# Minibinder variants against a bacterial OmpA family protein

The target was a bacterial OmpA family protein.

Target sequence: MSNLIEGPKTNESSNVFFDVGSSNINKKFKDILDDFFPRYIDILFTKYNNEIEEIRIEGHTSSEWNKNDDSLQAYFKNMSLSQERSKSVLEYCMLLNTMKPYREFLISKATANGLSYSHRIIENGKENFSKSRRVEFKIKTTAEAHINDILKAGGFDEA

Starting binder: MSKYVIAREYEEDGEVVFQIVIVDGDFELTLNITYKNKETARKIEKDLAEEAVELLGSDTEIIE

Nothing was measured in a lab: all structures were computed, and each outcome was called from the predicted interface.

## 1. A41I

Binder Ala41, in the helix, had no steady contact with the target. Binding-wise, the A41I variant was predicted to be impaired. It could not be placed reliably on the target, perhaps because a branched side chain crowded the binder's own fold. The starting design remained the parent.

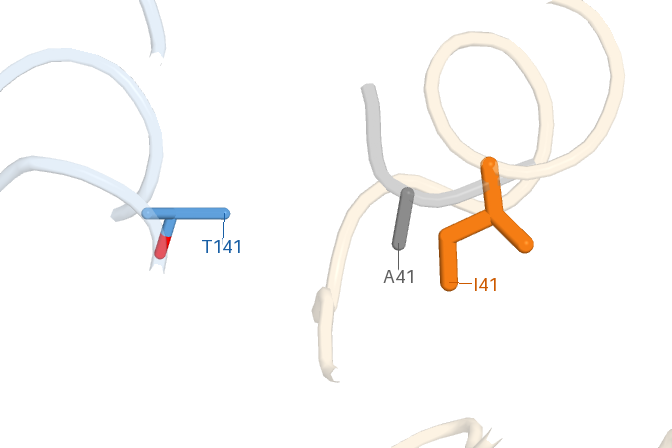
A41I near target Thr141, with the old side chain gray, the new one orange and target residues blue. Each close-up shows one of several predicted models, with close polar atoms joined by dashes; some don't hold up in repeat predictions, and the text doesn't count them.

## 2. K36L

Binder Lys36, in a loop, formed a salt bridge with target Glu53 and a backbone hydrogen bond to Thr141. The K36L replacement increased predicted affinity. Leucine gave up the salt bridge and only grazed target Thr141 and Ala143, so the contacts did not explain the gain. This variant became the parent.

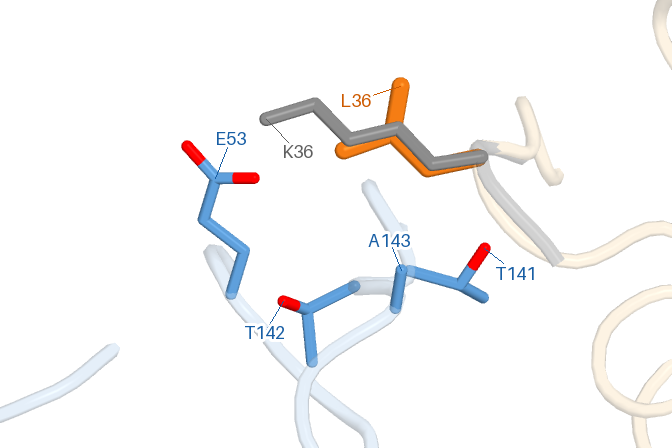
K36L with target Glu53, Thr141, Thr142 and Ala143.

## 3. L55F

Leu55, in the binder's helix, rested against target Asp35 and Phe36. The modelled affinity of L55F came out ahead of the parent's. Phenylalanine kept those neighbors and also reached target Ile32 and Arg39, suggesting that the ring covered the target's helix more fully. The replacement was kept.

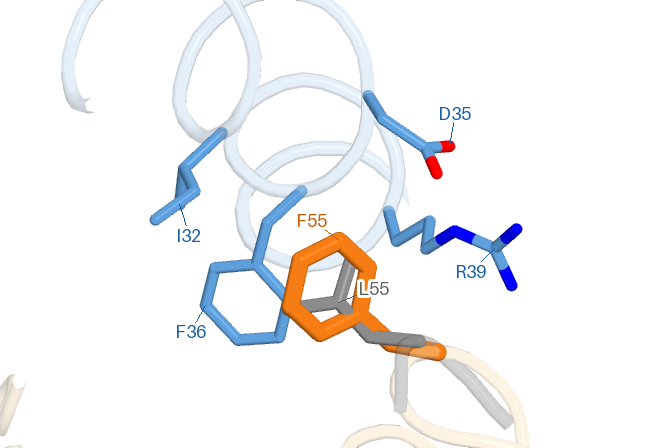
L55F with target Ile32, Asp35, Phe36 and Arg39.

## 4. Y35F

Tyr35, on the binder's third strand, brushed target Thr141. Predicted binding was impaired in the Y35F variant. Phenylalanine sat more firmly against Thr141, which did not account for the loss; the missing hydroxyl may have supported the binder's own structure. Tyrosine stayed.

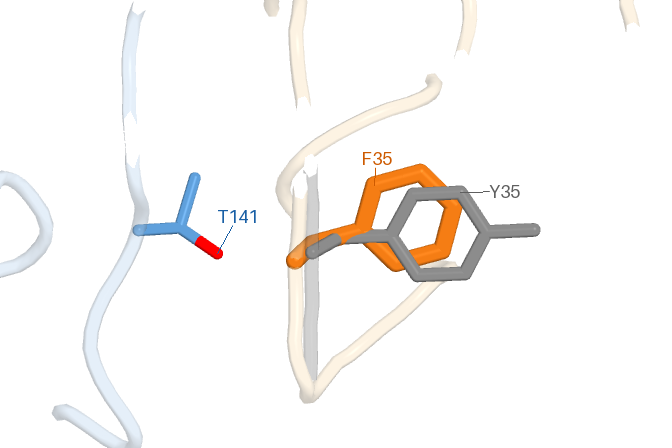
Y35F beside target Thr141.

## 5. E51Q

Binder Glu51, in the helix, lay against target Arg39 and Ile43 and formed a salt bridge with the arginine. The E51Q replacement raised computed affinity. Glutamine kept the packing and hydrogen-bonded to Arg39 instead. A neutral amide is probably cheaper to bury beside Ile43 than a carboxylate. Gln51 was carried forward.

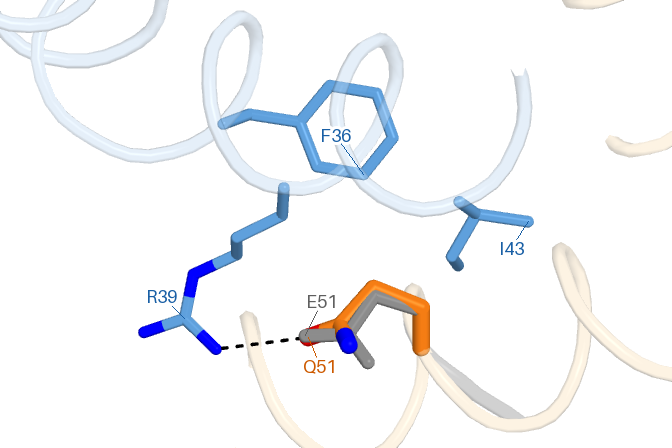
E51Q with target Phe36, Arg39 and Ile43.

## 6. D13S and A41V

Binder Asp13, in a loop, skimmed target His119, while helical Ala41 now lightly touched Thr141. With D13S and A41V, predicted affinity fell far behind the parent's. The model found no dependable binding arrangement. This echoed A41I and hinted that position 41 lacked room for branching, although D13S may have contributed. Both were dropped.

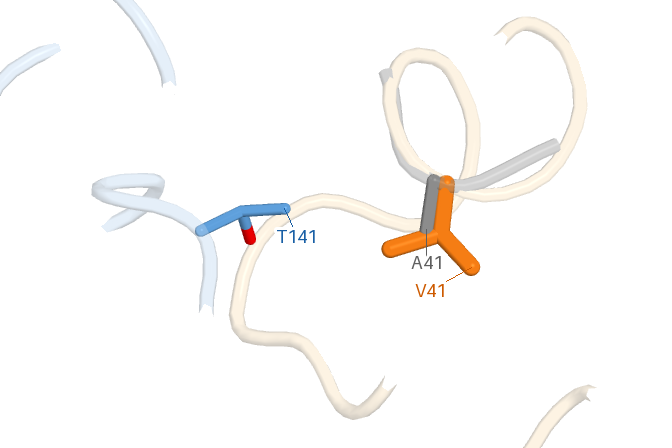
A41V near target Thr141.

## 7. T34E and L36K

Thr34, on the binder's third strand, lay against target Lys138 and paired through its backbone with Ile139 and Thr141. Binder Leu36 by now contacted Ala143 and made a backbone hydrogen bond to Thr141. Binding was predicted to improve with T34E and L36K.

Glu34 kept the strand pairing and added a salt bridge to Lys138, while the restored Lys36 lay against Ala143. The new charge pair was a plausible cause, particularly as leucine had earlier beaten lysine at 36, but neither replacement was isolated here. Both entered the parent.

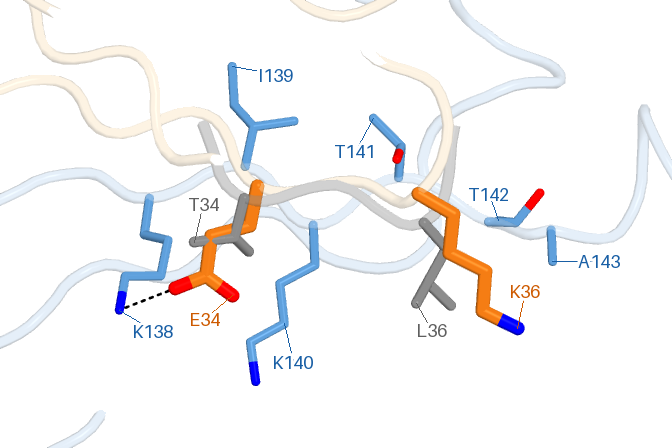
T34E and L36K along target Lys138 to Ala143.

## 8. F27H and N32T

On the binder's third strand, Phe27 nestled among target Val16, Phe17, Phe29 and Ile32. Binder Asn32 hydrogen-bonded to Glu136, touched Lys138 and paired with the Phe137 and Ile139 backbone. Together, F27H and N32T sharply decreased predicted affinity.

His27 left the hydrophobic cluster and contacted only target Lys28. Thr32 kept the backbone pairing but lost the bond to Glu136. Either loss could have been costly, and the pair was rejected.

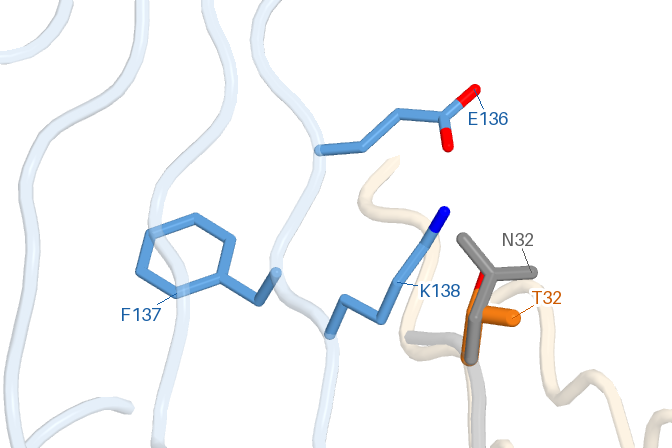
N32T with target Glu136, Phe137 and Lys138.

## 9. I44Y

Binder Ile44, in the helix, leaned on target Tyr48. Set against the parent, I44Y came out far behind in modelled affinity. Tyrosine reached target Leu44, Tyr48, Ile52, Ile139 and Thr141, but binder Leu48 lost Ile43 and binder Phe55 lost Arg39. The bulky ring may have shifted the helix, so that added contact came at the expense of overall fit. Isoleucine was retained.

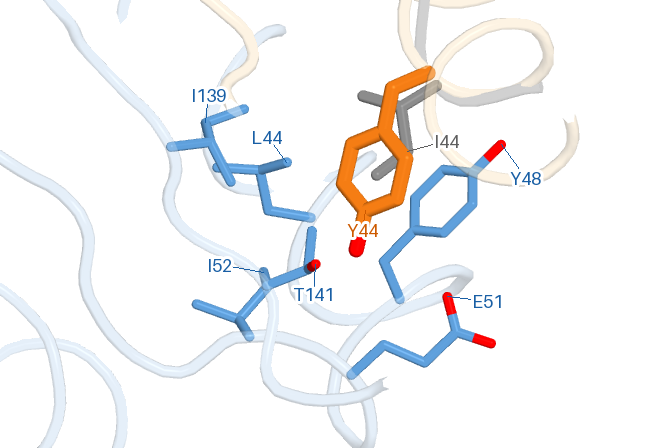
I44Y among target Leu44, Tyr48, Glu51, Ile52, Ile139 and Thr141.

## 10. L31F and N32G

Leu31, on the binder's third strand, met target Phe36, Tyr40 and Phe137, and neighboring Asn32 engaged Glu136 and Lys138. The variant with L31F and N32G showed impaired predicted binding. Phe31 found no new partners, and Gly32 kept only backbone pairing. Lost side-chain contacts, glycine's flexibility or crowding by the ring could each have been responsible. The parent was unchanged.

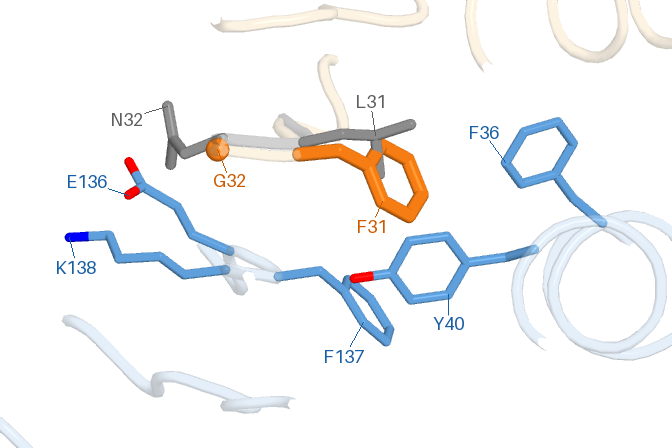
L31F and N32G with target Phe36, Tyr40, Glu136, Phe137 and Lys138.

## 11. T30Y and I33L

On the same binder strand, Thr30 touched target Glu136 and paired with the Phe137 backbone, while Ile33 grazed Ile139. The T30Y and I33L replacements lowered computed affinity.

Tyr30 additionally reached target Arg134 and Leu33 settled against Ile139, but binder Leu31 lost Tyr40 and Glu34 lost a backbone hydrogen bond to Thr141. Threonine and isoleucine both favor strands, so replacing them may have loosened this one. Neither replacement was kept.

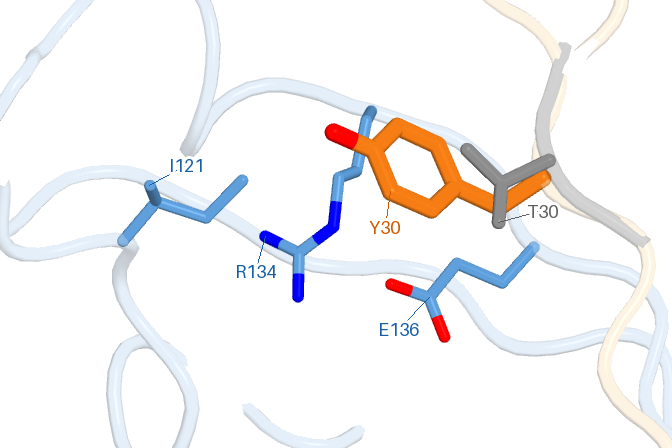
T30Y with target Ile121, Arg134 and Glu136.

## 12. N32H and E34K

Binder Asn32 hydrogen-bonded to target Glu136, and Glu34, further along the strand, formed a salt bridge with Lys138. With N32H and E34K, expected affinity came out far behind the parent's. His32 preserved the hydrogen bond, whereas Lys34 retained only backbone pairing. A positive charge near target Lys138 and Lys140 was probably unfavorable, though histidine could have shared the blame. The variant was discarded.

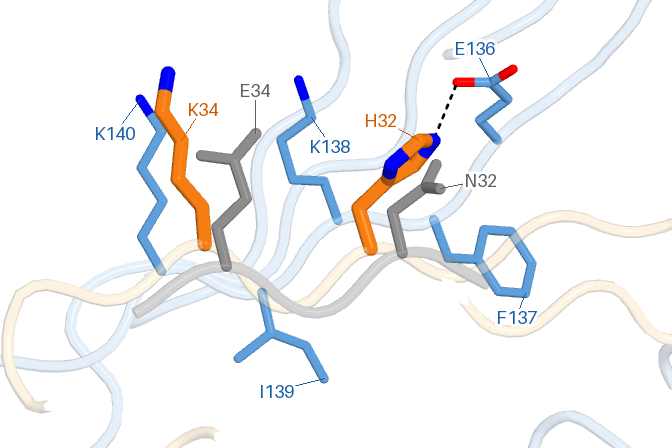
N32H and E34K along target Glu136 to Lys140.

## 13. V17I and T40L

Val17, on the binder's second strand, had no steady target contact, and helical Thr40 touched target Glu51. Modelled binding improved with V17I and T40L. Ile17 only brushed target Lys138, while Leu40 spread across Tyr48, Glu51 and Thr141. That broader packing may have helped, but the replacements were not separated. Both were adopted.

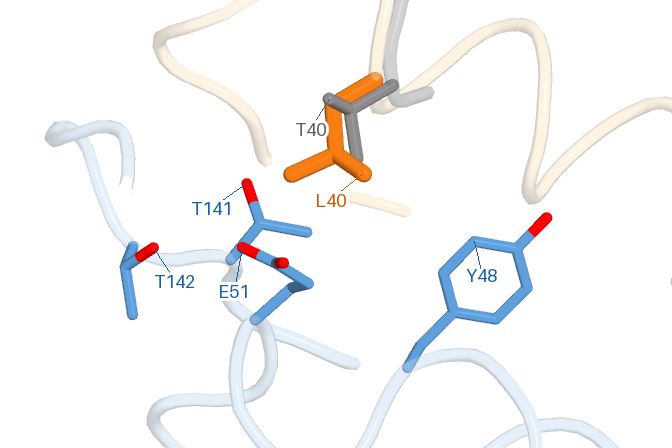
T40L with target Tyr48, Glu51, Thr141 and Thr142.

## 14. V16N and E54K

Binder Val16, on the second strand, made no lasting target contact, and helical Glu54 skimmed target Arg39. The V16N and E54K replacements increased predicted affinity. Asn16 stayed off the target and Lys54 still only skimmed Arg39. Small shifts around target Thr141 went both ways, leaving the gain unexplained by contacts. This variant became the parent.

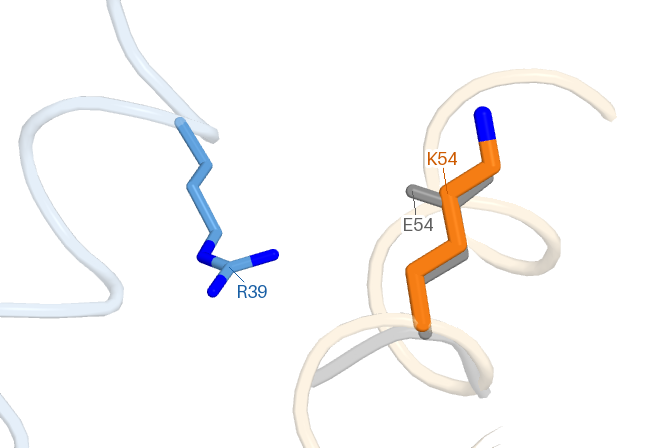
E54K near target Arg39.

## 15. E34Q and L40D

On the binder's third strand, Glu34 formed a salt bridge with target Lys138 and touched Lys140; helical Leu40 lay against Tyr48 and Glu51. With E34Q and L40D, computed affinity came out about even with the parent's.

Gln34 lost the salt bridge but kept the strand pairing. Asp40 sat near the like charge of target Glu51, yet hydrogen-bonded to His146, which binder Asn37 also reached. These new contacts may have offset the losses, or the old ones may have mattered little. The parent stood.

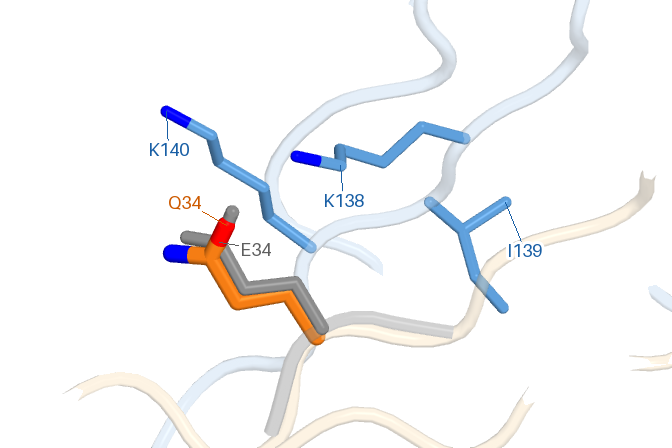
E34Q with target Lys138, Ile139 and Lys140.

## 16. D13N and D47W

Binder loop residue Asp13 grazed target His119, while helical Asp47 formed a salt bridge with Lys47 and a hydrogen bond to Tyr48. Predicted binding was severely impaired with D13N and D47W.

Asn13 made no steady contact. Trp47 lost those polar bonds and lay against target Arg39, Tyr40 and Ile43, while binder Leu29, Leu48 and Gln51 each gave up some packing. The large ring probably displaced its neighbors, although D13N was not tested alone. Both were rejected.

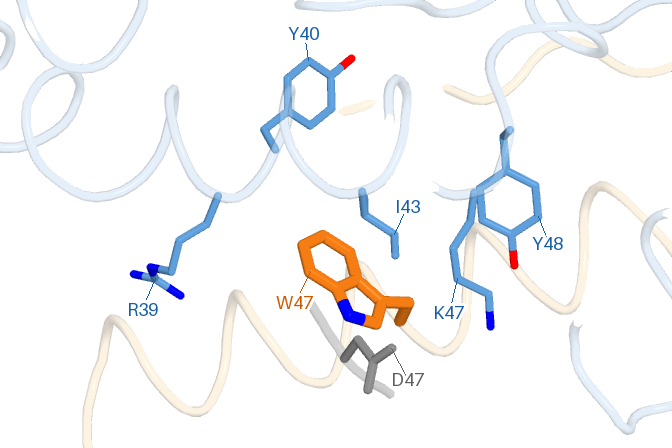
D47W with target Arg39, Tyr40, Ile43, Lys47 and Tyr48.

## The final design

The best design was variant 14, carrying V16N, V17I, T34E, T40L, E51Q, E54K and L55F, with position 36 back at lysine. Its predicted interface was confident and ranked far above that of the start.

Final binder: MSKYVIAREYEEDGENIFQIVIVDGDFELTLNIEYKNKELARKIEKDLAEQAVKFLGSDTEIIE

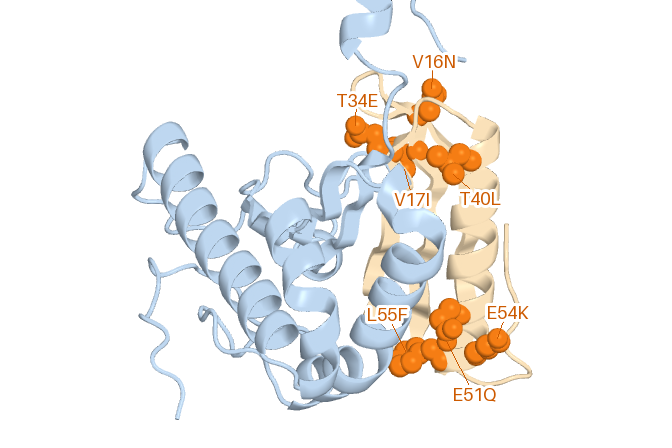
The final complex, with the target pale blue, the binder pale orange and side chains differing from the start as orange spheres.

## What this target wants

The predictions favored a binder strand paired with the backbone of target Phe137, Ile139 and Thr141 through positions 30, 32 and 34. The best design kept strand-forming Thr30 and Ile33, with Asn32 bonding to target Glu136; every variant replacing Asn32 lost, though always with another replacement. Position 34 suited glutamate opposite target Lys138, and a variant with glutamine held even.

Hydrophobic binder residues covered the adjoining surface: Phe27 in the cluster around target Phe17 and Phe29, and Leu29 and Leu31 against Phe36 and Phe137.

Along the binder's helix, the models favored an aromatic ring at 55 and a neutral amide at 51, both supported by single replacements. They also favored medium-sized hydrophobic residues at 44 and 48, and aspartate at 47 facing target Lys47 and Tyr48. Leucine at 40 fitted but did not appear essential.

The predictions argued against branching at 41, a bulky ring at 44 and removing the Tyr35 hydroxyl. Less certainly, since they came in pairs, they disfavored histidine at 27, lysine at 34 and tryptophan at 47.